# A minibinder on the strands and loops of an NTR domain

The surface covered by the binder was a patchwork of exposed strands and loops, with hydrophobic side chains lying among charged ones. It belonged to an NTR domain-containing protein from Gnathostomata, and the binder was a 92-residue miniprotein. All structures here were predicted, and every verdict on binding came from scoring those models, with nothing measured.

Target: MKQYCQKDFVFRGRIISKKLVGKETRYDVQVVLTYKNNFPILSREYIWVPNACDCPNLLEKREYILMARRHVNYEHTLNRILLETHSFVRLYRPKEDKMLRDLDQECAKYGYQISPQQNQ

Starting binder: GEQLVLPATIPLKDDKDKDKDDDTLQLVIIARFDDDDDKPKLVEIKAFARIVRGGKPSKWVEISLEKLEKLAKDNPGARLRVEQFFGLVADQ

Computed backbone of the complex, before any changes:
Amino acid sequence: MKQYCQKDFVFRGRIISKKLVGKETRYDVQVVLTYKNNFPILSREYIWVPNACDCPNLLEKREYILMARRHVNYEHTLNRILLETHSFVRLYRPKEDKMLRDLDQECAKYGYQISPQQNQ
Amino acid sequence: GEQLVLPATIPLKDDKDKDKDDDTLQLVIIARFDDDDDKPKLVEIKAFARIVRGGKPSKWVEISLEKLEKLAKDNPGARLRVEQFFGLVADQ
Repeated sequence: MKQYCQKDFVFRGRIISKKLVGKETRYDVQVVLTYKNNFPILSREYIWVPNACDCPNLLEKREYILMARRHVNYEHTLNRILLETHSFVRLYRPKEDKMLRDLDQECAKYGYQISPQQNQ
Repeated sequence: GEQLVLPATIPLKDDKDKDKDDDTLQLVIIARFDDDDDKPKLVEIKAFARIVRGGKPSKWVEISLEKLEKLAKDNPGARLRVEQFFGLVADQ
């Protein structure tokens, strides 16, 4: 619930490949279904994990429910989808669709999200 | 891979409704680059729009580049943003 309302993207993605890029892990992901997106999301996206320790570790050819944050550079011209250590990650099961739809209604019902903060 | 993005917020004008000052059109243009070969290569450009009414955003809807051009033609603020975006794309 809390992450659903606070994250910028909630989607079902199929992992195509994984690549270590410097100190980060980059996943190439086919976006199968988007439940929430505060910013447009493409049908094929790179998802970035800012570590190299497999935290989380996503397996190729599997579908996951992912709750991720938008990261943008200082000039607001370069965009990344960021999966953090605490981000919600779960292997997809069909009953998740109903549960996620119910959570979306809860956020709309209250009309706000508790953001860690945007004033800094 | 990099995503070059340009968000824009365009006020919606309706001379007949006084309460329309808060309604906006949000526009996002995304250029996606593939840089696995050490040279950035433009793979796609997509544009998305949504309406915000009374602080409530609609879902994002992909719009064609032809629709984007029409919007830029009809709105000087949008035209400036579109020109800025393609300048940034050319610089990549």

At the outset, the binder's first strand paired with the target backbone through Q3 and V5, at target N79 and T77. Binder V28, I30, R32, K46, F48 and W60 covered a hydrophobic loop carrying target F39, P40 and L42, while binder D36 formed a salt bridge with target R26. Each round edited the best design so far, which we will call the reference.

## The hydrophobic loop and its surroundings

Round 1 tried P11I, and the modelled interface was essentially unchanged. Neither proline nor isoleucine at this first-strand position made steady contact with the target, and the edit was not kept.

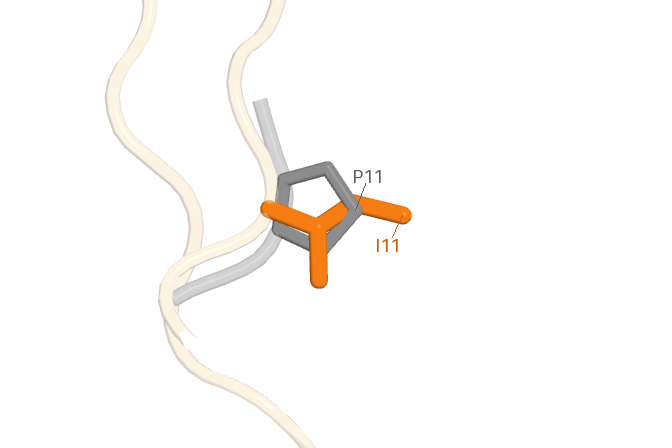
P11I, with no target residue near enough to draw; in close-ups the old side chain is gray, the new one orange and target residues blue. Each close-up shows one of several predicted models, with close polar atoms joined by dashes; a bond that most other predictions lack is treated as absent in the text.

Round 2 combined D36K, K46A and D91S and came out level by the score. On the binder's second strand, lysine at 36 gave up the bridge to target R26. On the third, alanine at 46 only grazed target L42, while helical position 91 stayed out of contact. Those lost interactions appeared dispensable in this combination, and the reference stood.

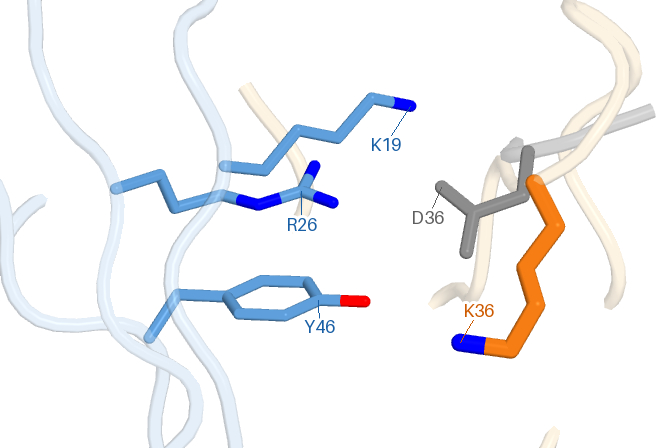
D36K beside target K19, R26 and Y46.

With V5L and W60F, round 3 underperformed in silico and was dropped. Leucine retained the backbone pairing and additionally reached target V72. In a binder loop, tryptophan had covered target F39 and P40 and hydrogen-bonded to the N38 backbone, whereas phenylalanine, smaller and lacking a ring NH, kept only P40. That loss was a plausible cause, though the edits were not separated here.

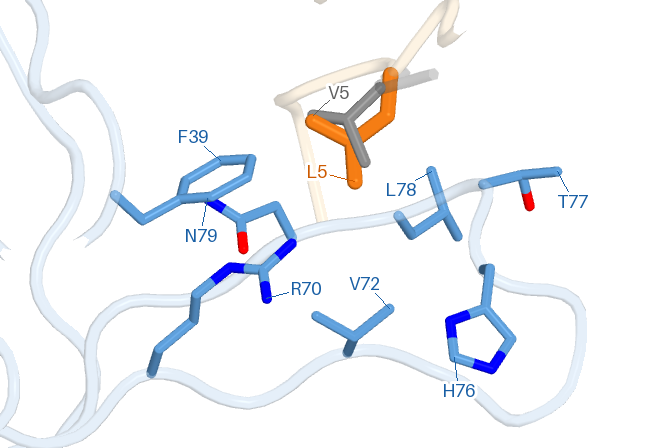
V5L among target F39, V72, T77, N79 and their neighbors.

K56R, in round 4, made no real difference to the score. This loop lysine had no steady partner, and arginine merely brushed target Q120, so lysine stayed.

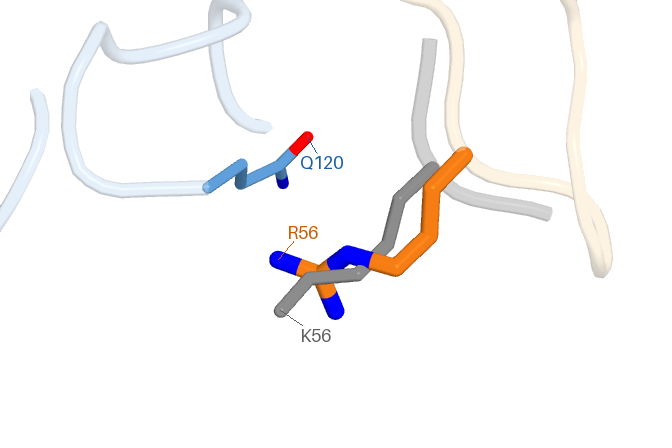
K56R near target Q120.

The modelled interface deteriorated in round 5, under Q3H, D36Q and W60N. Histidine still hydrogen-bonded to target E45 but lost glutamine's hold on N79, including the backbone pairing. Glutamine at 36 made no bridge, and asparagine at 60 touched only target P40. Binder L4 and V5 also lost their packing against target T77. With both strand pairing and loop coverage eroded, no single edit could be blamed, and none was kept.

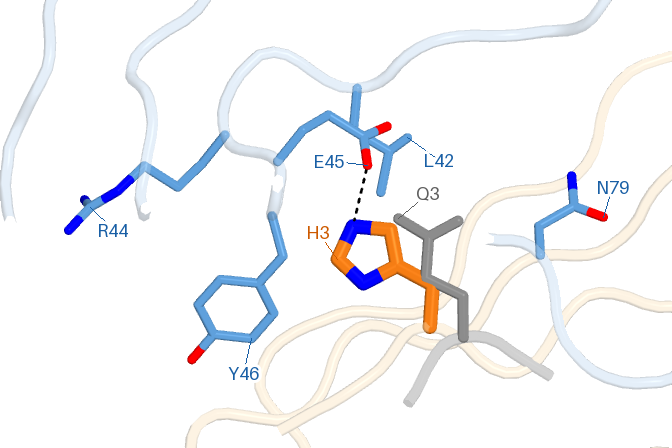
Q3H with target E45, N79 and nearby residues.

Round 6 reversed a third-strand charge with R50E and performed on a par with the reference in silico. Arginine had only skimmed target N38, and glutamate found no steady partner. Binder L4 shifted from target T77 to L78, but the reference remained in place.

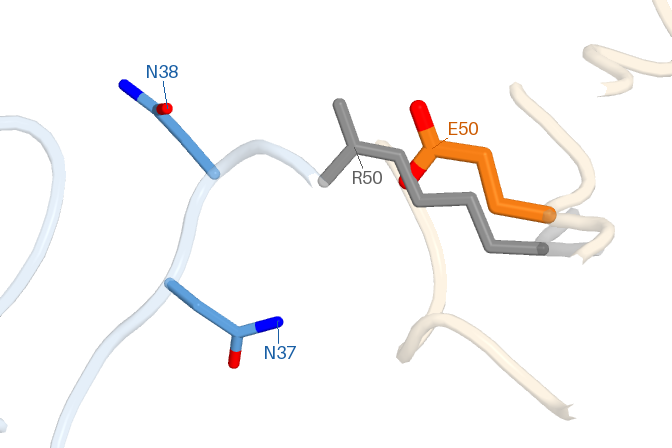
R50E near target N37 and N38.

V28I, in round 7, was far inferior by the score. Valine on the second strand had rested against target F39 and P40. With just one more carbon there, the complex could no longer be placed confidently, leaving no reliable contacts to explain the drop.

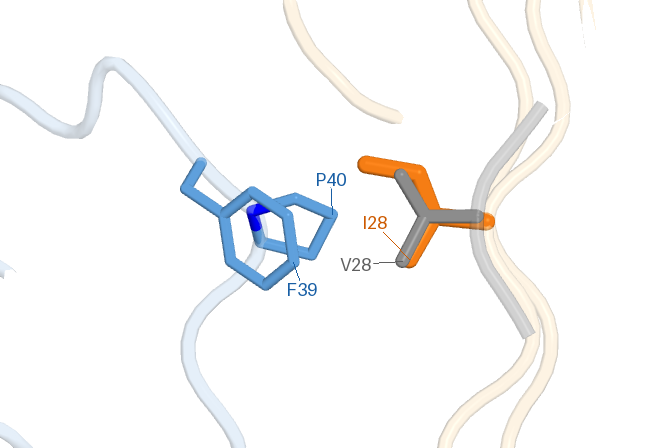
V28I beside target F39 and P40.

Round 8 put glutamate at the same position, V28E, and the modelled interface held steady. Glutamate kept P40, gave up F39 and formed a salt bridge with target R70, perhaps offsetting the lost packing. Since this longer, flexible side chain was tolerated, isoleucine's trouble may have been its branched bulk. Valine was retained.

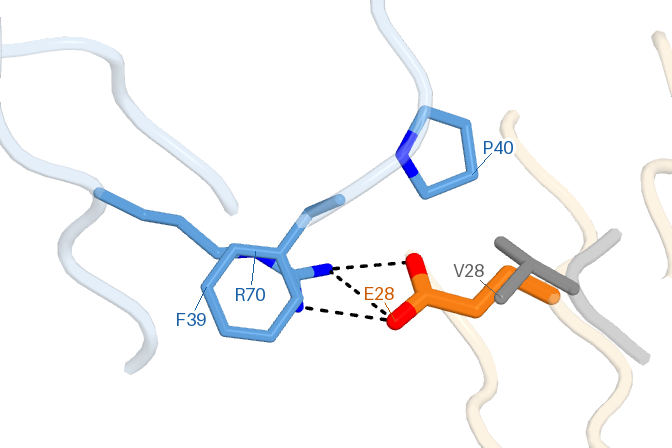
V28E with target F39, P40 and R70.

## The amino terminus and the second strand's far end

Round 9 introduced G1I and E2V, which underperformed in silico. Glycine had lain loosely near target R26, Y46 and W48, and glutamate near L78. Neither hydrophobic replacement made steady contact, and binder R32 lost its packing on target L42. The added bulk seemingly found nowhere to settle, and both edits were discarded.

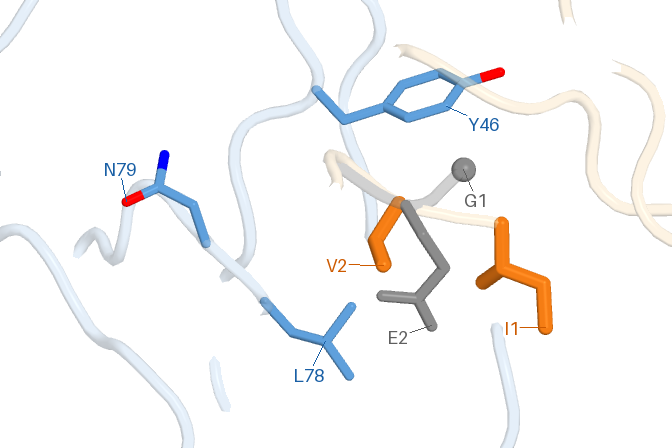
G1I and E2V near target Y46, L78 and N79.

Under D36E, K46M and R50M, the modelled interface deteriorated sharply in round 10. The original binder residues had bridged to target R26, leaned on L42 and skimmed N38, respectively, but the variant had no trustworthy placement. Other substitutions at all three positions had been tolerated, so the old contacts did not explain this result. The reference stood.

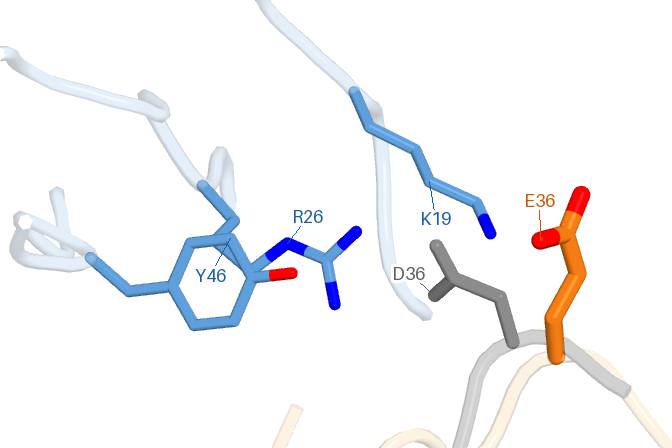
D36E beside target K19, R26 and Y46.

Round 11 paired A8L with D34E and was far superior by the score, becoming the reference. Position 8, on the first strand, made no steady contact before or after. On the second strand, aspartate had had no partner either, but the longer glutamate lay against target Y46. Binder L4 also gained target L78, and binder I30 gained P40. Extra reach at 34 was an attractive explanation, although an indirect effect of the leucine could not be excluded.

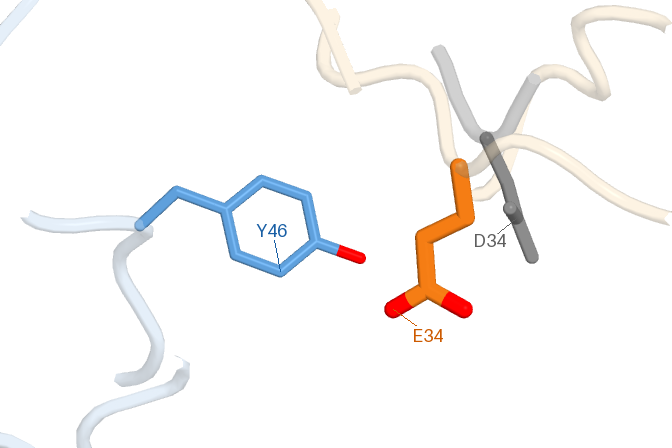
D34E beside target Y46.

## Around target F39, P40 and L42

V5R, in round 12, proved inferior by the score and was not kept. Arginine preserved the backbone pairing, formed a salt bridge with target E45 and hydrogen-bonded to the P40 backbone. However, it abandoned valine's packing on F39 and T77, while binder Q3 lost a hydrogen bond to target N79 and binder V28 lost F39. The new polar contacts apparently did not repay the disturbance.

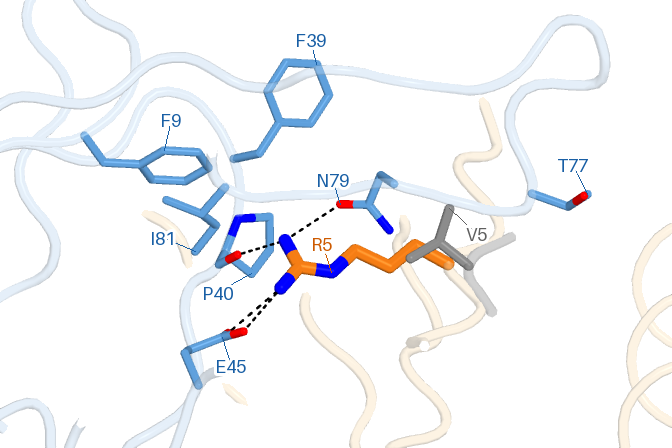
V5R among target F39, P40, E45, T77, N79 and their neighbors.

Round 13 tested W60F alone, and the modelled interface deteriorated. In this comparison both rings covered target F39 and P40, so the contacts offered no clear explanation. Tryptophan's broader surface may have mattered, which would fit the earlier variants at this position, and it stayed.

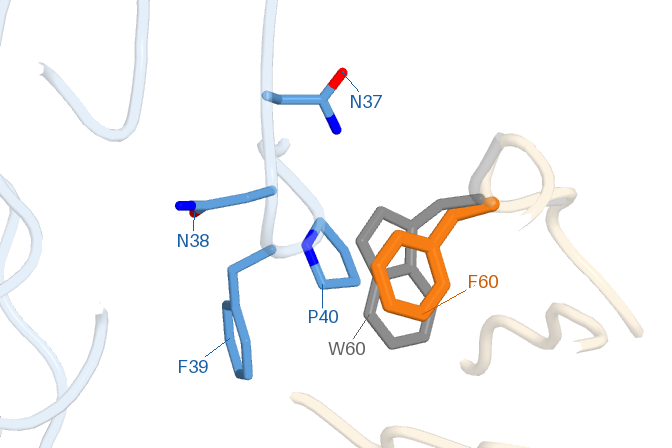
W60F beside target N37, N38, F39 and P40.

Round 14 altered the third strand with E44M, F48L and R50F and underperformed by a wide margin in silico. Methionine settled against target L42, which glutamate had only grazed, and phenylalanine at 50 met target P116. Yet leucine at 48 held only P40 where the ring had spanned P40 and L42, and binder R32 and K46 also lost L42. Disrupted coverage of that leucine was a possible cause, and the whole set was dropped.

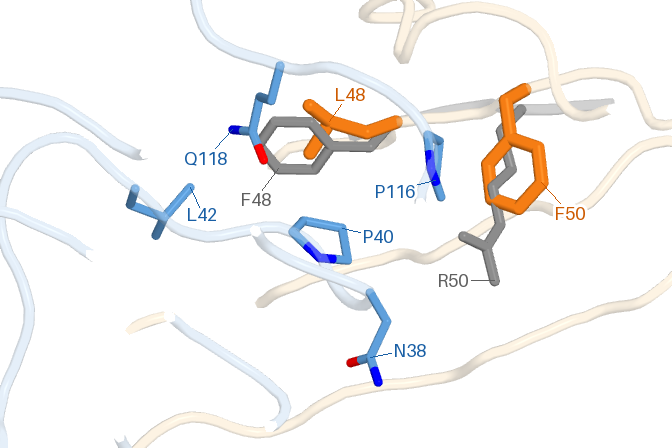
F48L and R50F with target N38, P40, L42, P116 and Q118.

With R32Y, round 15 was also far inferior by the score. Arginine's long aliphatic stem had lain against target L42, whereas tyrosine made no steady contact, and neighboring binder I30 lost both P40 and L42. The rigid ring apparently could not lie where the flexible chain had, so arginine remained.

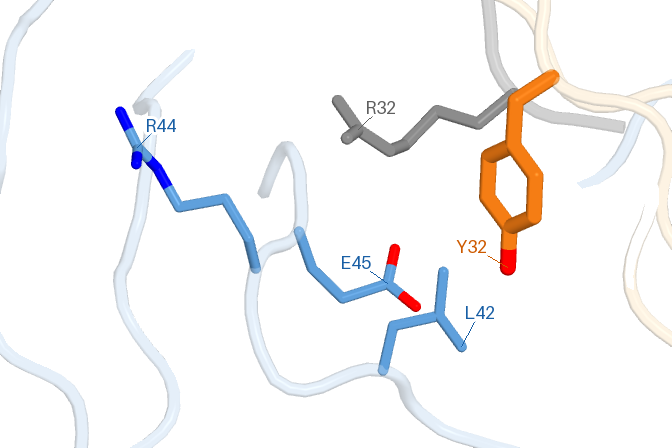
R32Y near target L42, R44 and E45.

The modelled interface improved with E44T in round 16, giving a new reference. Threonine, like glutamate, hardly touched target L42. The difference appeared at binder R32, which gained a salt bridge with target D28 and a hydrogen bond to the R44 backbone, despite approaching R44's positive charge. Removing an acid from the adjacent strand may have freed the arginine, and threonine also suits strands well.

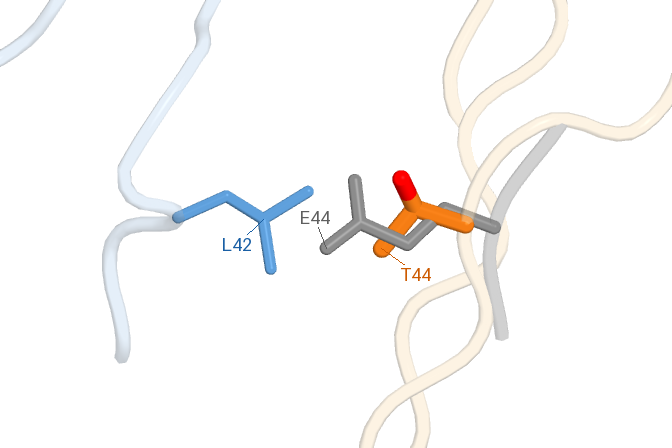
E44T near target L42.

## The first strand and target R70

Round 17 brought V5S, P7A and D15K, outperformed the reference in silico and replaced it. Serine kept the backbone pairing with target T77 and the packing on F39 and N79, and its hydroxyl added a hydrogen bond to R70. Alanine at 7 only brushed target F39, and loop position 15 remained out of contact. Elsewhere, binder G1, E2 and I30 gained contacts with target R26, W48 and F39, respectively. Serine offered the most direct explanation, but removing proline could also have helped the strand settle.

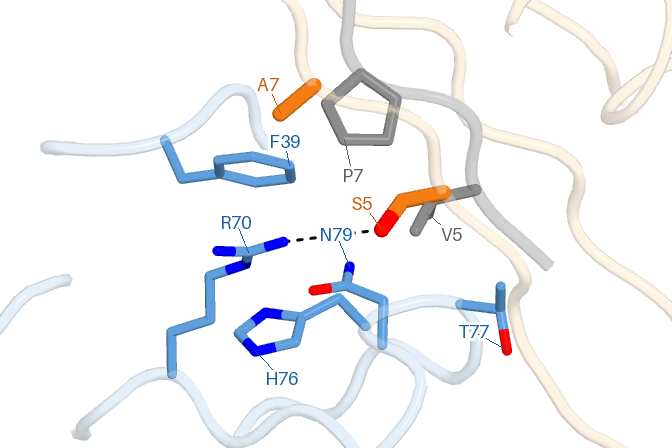
V5S and P7A with target F39, R70, H76, T77 and N79.

In round 18, S5A and T44E were inferior by the score and were not adopted. Alanine retained the packing and pairing but lost the bond to target R70, and the new contacts of binder G1 and E2 vanished. With glutamate back at 44, binder R32 lost its bridge to target D28. That mirrored round 16, so the reversal alone might have explained the decline, leaving the hydroxyl's value uncertain.

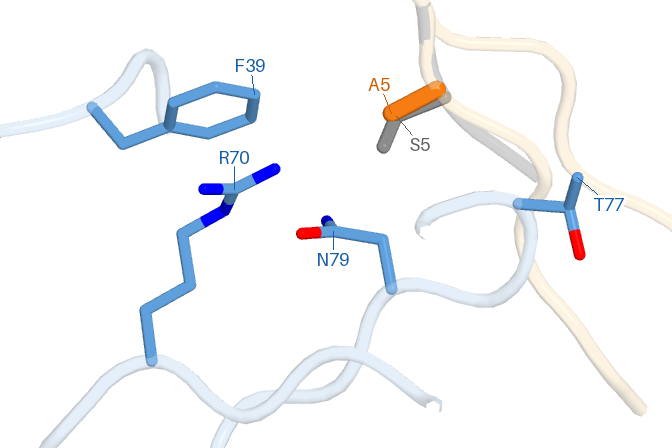
S5A beside target F39, R70, T77 and N79.

## The whole interface

The best design came from round 17 and carried V5S, P7A, A8L, D15K, D34E and E44T. It far outperformed the starting binder in silico, with a confidently predicted interface.

Final binder: GEQLSLALTIPLKDKKDKDKDDDTLQLVIIARFEDDDDKPKLVTIKAFARIVRGGKPSKWVEISLEKLEKLAKDNPGARLRVEQFFGLVADQ

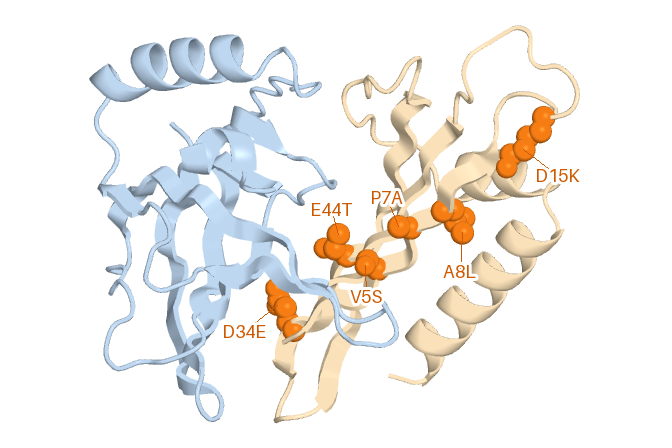
The final complex, with the target pale blue, the binder pale orange and the side chains that differ from the start as orange spheres.

For this target, the predictions favored a binder strand paired with target T77 and N79, with glutamine at binder position 3 and a compact residue at 5, where serine could reach target R70. They also favored broad coverage of target F39, P40 and L42 by binder V28, I30, F48 and the large ring of W60.

Beside that patch, the models preferred a flexible arginine at binder 32, lying over target L42 and bridging to D28, with threonine nearby at binder 44. Glutamate at binder 34 accompanied the largest gain, although it was never tested alone and ended up near the like charge of target D28. The final model also paired binder E2 with target R80, and binder D35 with target K19 and R26.

The predictions argued against isoleucine at binder 28, tyrosine at 32, arginine at 5, a smaller ring at 60 and the hydrophobic pair at the amino terminus. Added salt bridges brought no predicted gain when they came at the expense of packing on target F39.